Substitutions in a minibinder against an EthD domain-containing protein

The binder covers a surface of an EthD domain-containing protein from Alcaligenaceae where two kinds of structure meet. A helical stretch mixes acidic and nonpolar side chains, and beside it a strand near the C-terminus offers backbone hydrogen bonds.

Target sequence: MMGTGALALWIDVDPALDRETDAWYIEEHMPERIDIGGYRRARRFEALEGAPRYLTVFEADTPDALASPGYLALVGKISDQSRRIRAGFSNVARNTFQVRATHGRGLGAVMASLRLRRETPDAAAAHAWLEERLRAAMKRHAIVGAHSLEAEPGVRARMDAVRVTGQADAQVEHAVFIEASRADDLRALRADLFAPEALADGGWKEDAYGVYALLYEVSEPGR

Starting 63-residue binder: MRYYVTIRDPESGRRYAFEIERDESGRVISAQLLDRDASRAAAVRLLRRRFPNLDLSFEILAS

Modelled complex:
Amino acid sequence: MMGTGALALWIDVDPALDRETDAWYIEEHMPERIDIGGYRRARRFEALEGAPRYLTVFEADTPDALASPGYLALVGKISDQSRRIRAGFSNVARNTFQVRATHGRGLGAVMASLRLRRETPDAAAAHAWLEERLRAAMKRHAIVGAHSLEAEPGVRARMDAVRVTGQADAQVEHAVFIEASRADDLRALRADLFAPEALADGGWKEDAYGVYALLYEVSEPGR
Amino acid sequence: MRYYVTIRDPESGRRYAFEIERDESGRVISAQLLDRDASRAAAVRLLRRRFPNLDLSFEILAS
Repeated sequence: MMGTGALALWIDVDPALDRETDAWYIEEHMPERIDIGGYRRARRFEALEGAPRYLTVFEADTPDALASPGYLALVGKISDQSRRIRAGFSNVARNTFQVRATHGRGLGAVMASLRLRRETPDAAAAHAWLEERLRAAMKRHAIVGAHSLEAEPGVRARMDAVRVTGQADAQVEHAVFIEASRADDLRALRADLFAPEALADGGWKEDAYGVYALLYEVSEPGR
Repeated sequence: MRYYVTIRDPESGRRYAFEIERDESGRVISAQLLDRDASRAAAVRLLRRRFPNLDLSFEILAS
């Protein structure tokens, strides 16, 4: 992950709007976020397995950069097409995050996405357990990135105050992203390190798991 | 405005990187393919798929 802030959205899209939504992301939405500064990279993925069908991740310098004055000015002027596209979203899970841990400098063509909730009162032990699992994953074949993202509710509240969509969403408390070139290398981690039973032993309830293939990425030049 | 776009070809798994320039209206006015060894035909095909409103009458430059 670049920076310490992230915005992640897991969404389904109305099939009638699928092509138009794809064009909107790469032609308008992602470039606009990069252009205001503080947003370093945006990536969109499509599910190879799991749901919702799409995952979009924005990576920012800090959590606060996600809802900068430039962001707030931008959302006040969104196009009619943007409003129409967003109205076609369903089964939305979303949050703003503090990047709690990031491992590896590689970018995967495929990403495993785990949405987690902590169910133990011992937060320090749960996070330490998860950190050990991320480090162990980095030793496994062809894993190039492993990241832990914790919900940042203050930034979320600032974005919600100006967000134009009326779509209800599920707030994601914690996300784990693991990156590789091939889906099978990610799936191998489900046999042990990130098996649901192992997560439960570490104090984590799994709300969702998916494997997502990169569609495209947008970033600032020279970064 | 300039930015980098990387598009993954789902058939080959190969990633194609471009430097994109847009004018003030947001219209793409140039695309530079950043990998000199990449197939230009595959790159054009991926750009057309992901930028359906792109007028590709301009030349895609290899760097």

The binder's first strand pairs with target Leu215, Glu217 and Ser219. Its second strand reaches target Leu107, Glu27 and Pro31, while its helix and the following loop meet target Asp22, Ala23, Ile26 and Glu27. All structures and outcomes here come from computation, not from an assay.

The first variant, R15F with R50Q, leaves predicted binding essentially unchanged. Binder Phe15 trades a hydrogen bond to the target's Leu107 backbone for contact with Ala109 and Leu214. In the binder's helix, Gln50 still touches target Ile26 but loses Tyr216 and the salt bridge to Asp22. A gain may offset a loss, but neither substitution is kept.

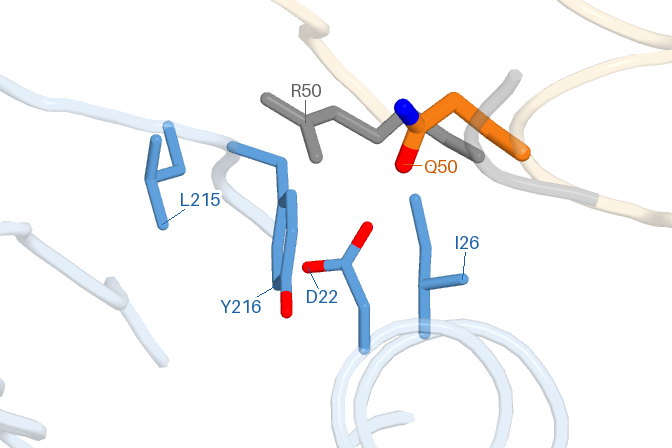
R50Q is shown with the old side chain gray, the new one orange, and target Asp22, Ile26, Leu215 and Tyr216 blue. Throughout, dashed lines are the polar contacts of just the one model drawn; a bond that most other predictions lack is treated as absent in the text.

Combining Y4F and N53D is predicted to diminish binding sharply. Binder Tyr4 originally pairs with target Ser219 and rests on Pro221, while binder Asn53, in the loop, hydrogen-bonds to target Glu27. The variant cannot be placed reliably. Aspartate may repel Glu27, though the two effects are not separated.

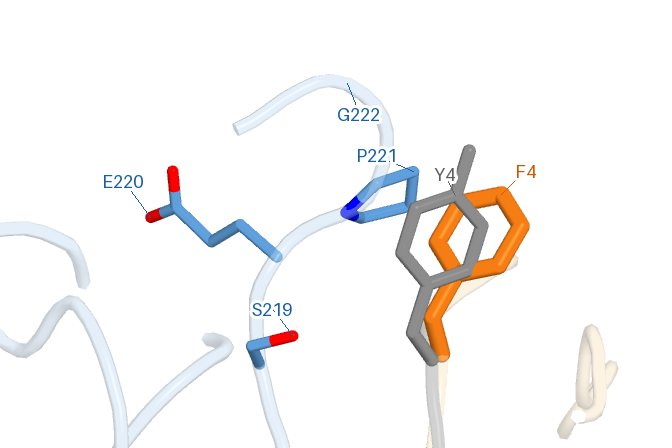
Y4F is laid onto the earlier design's pose beside target Ser219 and Pro221.

T6I, in the first strand, is predicted to diminish binding. Binder Ile6 keeps threonine's backbone hydrogen bond to target Glu217 and adds packing there, and binder Tyr3 gains contact with target Ile34 and Asp35. These additions do not explain the decline.

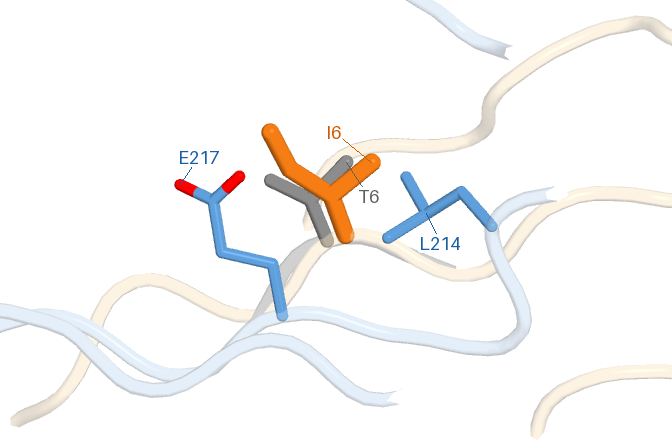
T6I appears with target Leu214 and Glu217.

Together, E19R and F51H are predicted to diminish binding greatly, leaving no dependable model of the complex. Binder Glu19, in the second strand, has no lasting target contact, whereas binder Phe51 lies against target Ile26 and Glu27. A smaller, more polar histidine may cover Ile26 poorly, but the charge reversal could also contribute.

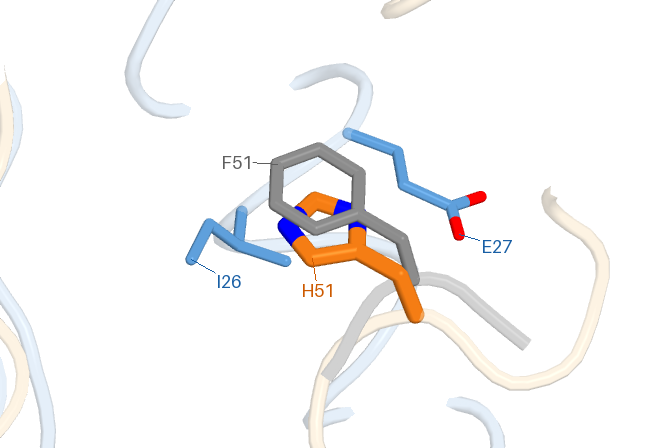
F51H is drawn beside target Ile26 and Glu27.

The combination of T6H, R8S and R22Y is predicted to diminish binding severely. Binder Thr6 and Arg8 normally pair with the target strand, with Arg8 also covering target Leu214, and binder Arg22 meets target Glu27 and Pro31. The variant's position is uncertain, and no single substitution can be blamed.

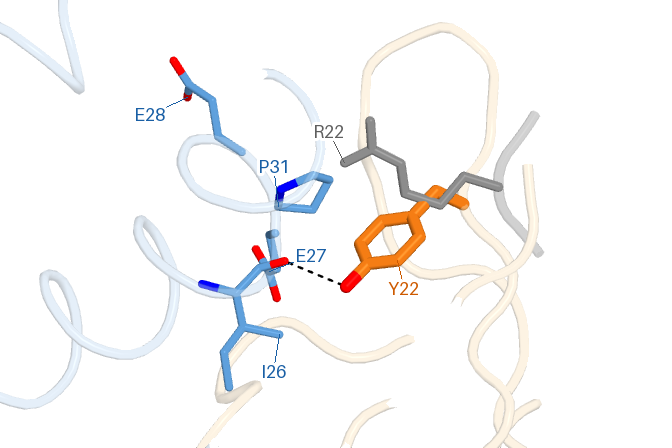
R22Y is shown near target Ile26, Glu27, Glu28 and Pro31.

A variant carrying Y4N, T6F and R22N is predicted to diminish binding substantially, and its contacts cannot be assigned. Binder positions 4 and 6 previously pair with target Ser219 and Glu217. Asparagine generally favors strands less than tyrosine does, which is one possible contribution.

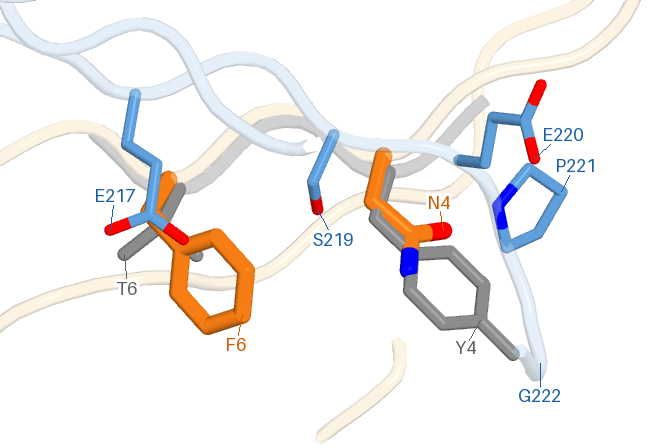
Y4N and T6F appear alongside target Glu217, Ser219 and Pro221.

The loop substitution N53H is predicted to boost binding strongly, and this variant replaces the start as the best design so far. Like asparagine, binder His53 lies against target Glu27 and hydrogen-bonds to it through backbone and side chain. The imidazole ring may simply suit that carboxylate better. Binder Tyr3 also gains target Ile34 and Asp35, but it does so with T6I too, without benefit.

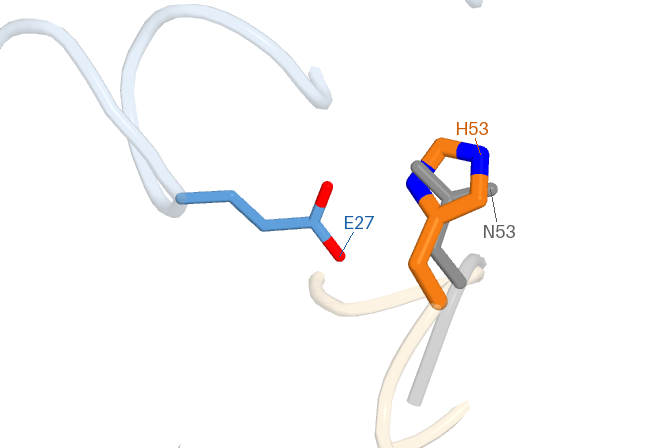
N53H is drawn with target Glu27.

On this His53 design, R22V is predicted to diminish binding sharply. Binder Arg22 reaches from the second strand to target Pro31, and with valine no trustworthy placement emerges. The short, branched side chain may be unable to span that gap.

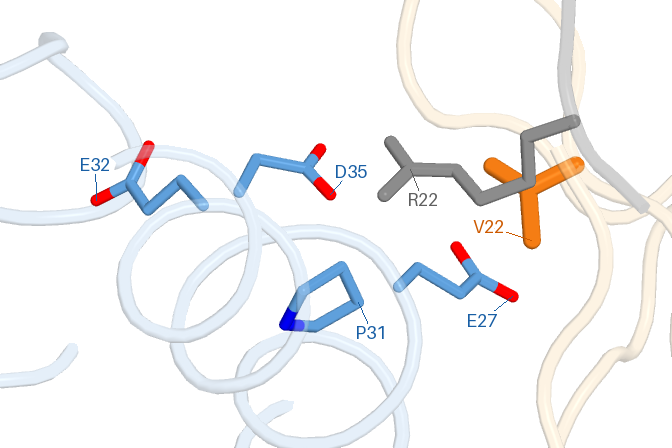
R22V is shown among target Glu27, Pro31, Glu32 and Asp35.

Introduced alongside His53, T6I is predicted to diminish binding greatly. Binder Ile6 again keeps the backbone bond and adds packing at target Glu217, but the binder shifts on the target. The local contacts offer no clear explanation.

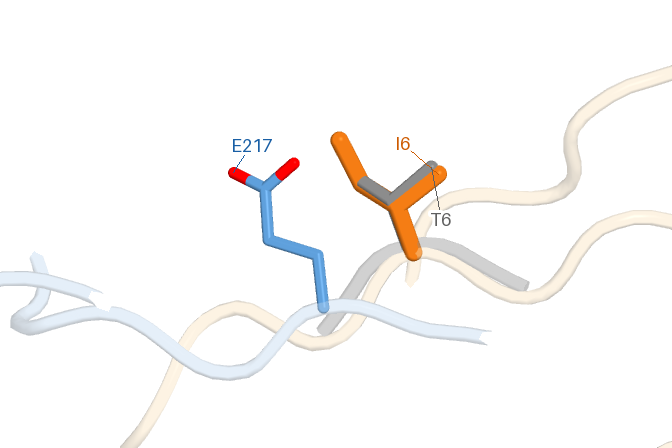
T6I appears next to target Glu217.

The pair R15K and R50K is predicted to diminish binding severely, with no reliable bound arrangement. In the best design so far, binder Arg15 contacts target Leu107, Ala109 and Leu214, while binder Arg50 engages target Asp22 and Tyr216. Preserving positive charge appears insufficient.

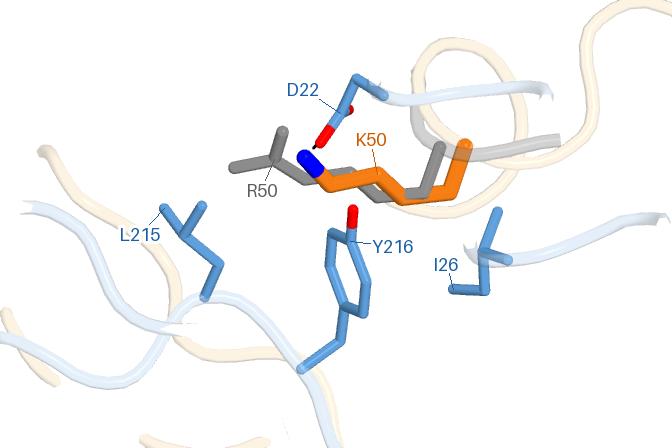
R50K, from the paired variant, is drawn with target Asp22, Ile26, Leu215 and Tyr216.

By itself, R50K is also predicted to diminish binding sharply, so the loss does not require R15K. Binder Lys50 retains the salt bridge to target Asp22 and touches Ile26 and Tyr216. However, binder Pro52 leaves target Ala23, and binder His53 loses its backbone bond to target Glu27. Arginine's shape may help seat the loop. The salt bridge alone seems not to decide the outcome, since glutamine lacks it and is tolerated alongside R15F.

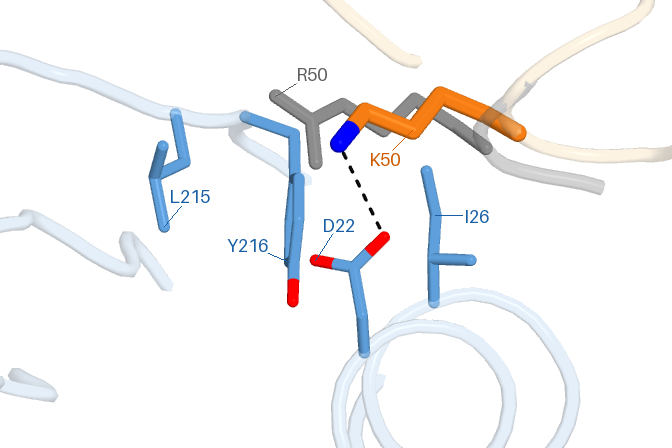
R50K alone is shown with target Asp22, Ile26, Leu215 and Tyr216.

Pairing T6I with P52L is predicted to boost binding, and both are carried forward. Where proline touches target Ala23 and Glu27, binder Leu52 rests against target Arg19 and Ala23 and makes a backbone hydrogen bond to Glu27. The backbones of binder Arg48 and Arg49 also bond to target Arg19, while binder Ile6 packs against target Glu217. Because T6I alone is unfavorable on the same design, the gain points to P52L. Leucine plausibly helps through its longer nonpolar side chain and the backbone NH that proline lacks.

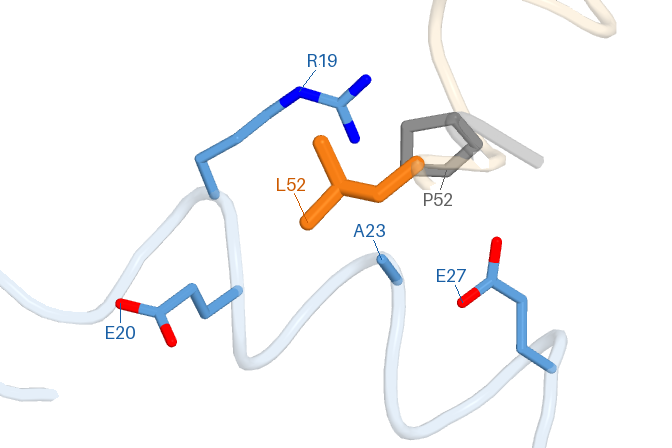
P52L appears with target Arg19, Glu20, Ala23 and Glu27.

With Y4S and I6N, predicted binding stays about level, and the best design so far is retained. Both positions keep their backbone bonds to the target strand. Binder Ser4 exchanges contact with target Pro221 for hydrogen bonds to the Glu220 and Gly222 backbones, Asn6 gives up packing against target Glu217, and binder Tyr3 loses target Ile34 and Asp35. The new polar contacts may compensate.

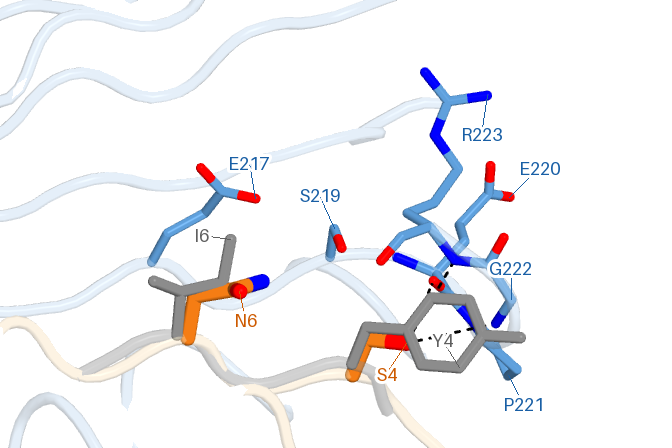
Y4S and I6N are drawn along target Glu217, Ser219, Glu220, Pro221 and Gly222.

Introducing I6F, R48M and L52N is predicted to diminish binding greatly, and the complex cannot be modelled with confidence. Previously, binder Ile6 meets target Glu217, and binder Arg48 and Leu52 both engage target Arg19. Losing leucine's nonpolar surface or crowding position 6 could matter, but neither is isolated.

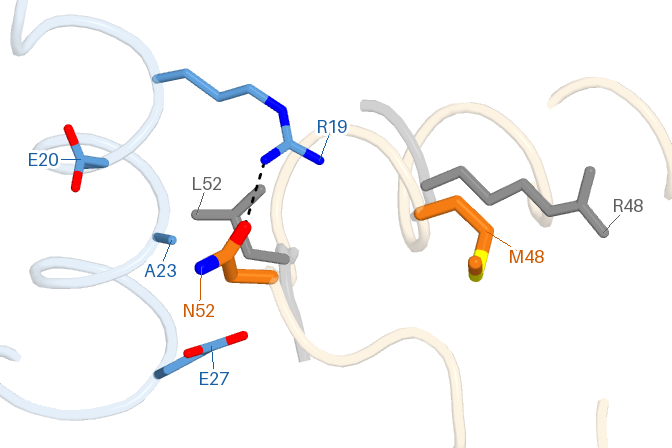
L52N and R48M are shown near target Arg19, Ala23 and Glu27.

Jointly, Y4R, R15L and R22L are predicted to boost binding, and all three enter the best design so far. Binder Arg4 keeps the backbone bond to target Ser219 but leaves Pro221. Binder Leu15 packs against target Leu107 and Ala109, replacing a hydrogen bond to Leu107 and contact with Leu214. Binder Leu22 forfeits a salt bridge to target Asp35 but keeps Pro31 and adds Glu27, consistent with leucine reaching farther than valine. Better nonpolar packing may underlie the gain, though credit cannot be divided.

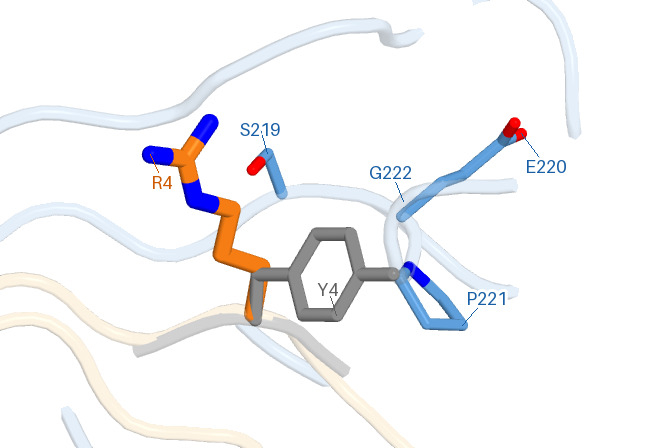
Y4R appears beside target Ser219, Glu220, Pro221 and Gly222.

The set R4Y, A17L and L52P is predicted to diminish binding substantially. Binder Tyr4 regains target Pro221, and position 17, in the second strand, has no persistent target contact before or after. Binder Pro52 keeps target Ala23 but loses Arg19 and the backbone bond to Glu27, and binder Arg49 releases target Arg19. This fits the earlier benefit of Leu52, although the other substitutions may contribute.

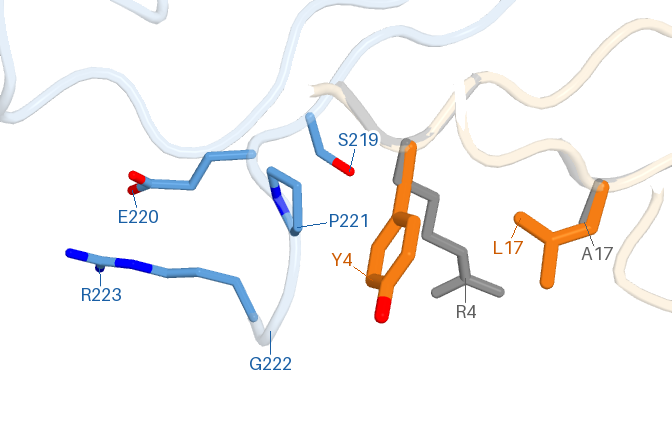
R4Y and A17L are shown with target Ser219 through Arg223.

The best design overall carries Y4R, T6I, R15L, R22L, P52L and N53H. Together these are predicted to boost binding greatly over the start, with a confidently modelled interface.

Final sequence: MRYRVIIRDPESGRLYAFEIELDESGRVISAQLLDRDASRAAAVRLLRRRFLHLDLSFEILAS

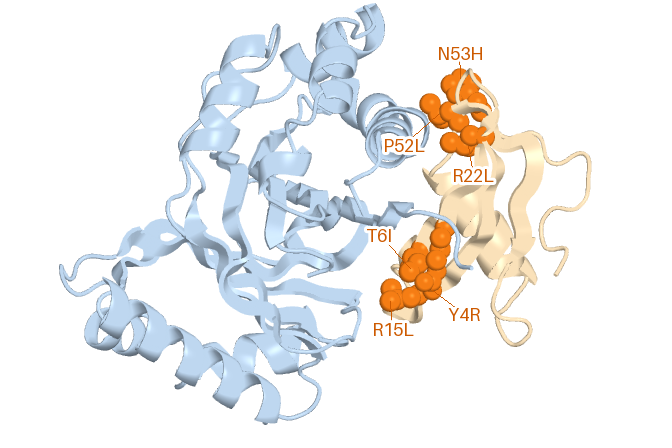
The whole final complex shows the target in pale blue, the binder in pale orange, and side chains that differ from the start as orange spheres.

The predictions favor a binder that pairs the backbone of positions 4, 6 and 8 with the target strand while seating a loop around target Glu27. The clearest preferences are histidine at binder position 53, for hydrogen bonding to Glu27, and leucine at 52, for a free backbone NH and packing against target Arg19 and Ala23. They also favor keeping binder Arg50 near target Asp22 and Tyr216 and, less certainly, Phe51 over target Ile26. Leucines at binder positions 15 and 22 appear to suit target Leu107, Ala109 and Pro31, on evidence from a combined variant, and positions 4 and 6 accept some variety. The predictions disfavor lysine at 50, valine at 22, a return to proline at 52, and isoleucine at 6 without Leu52.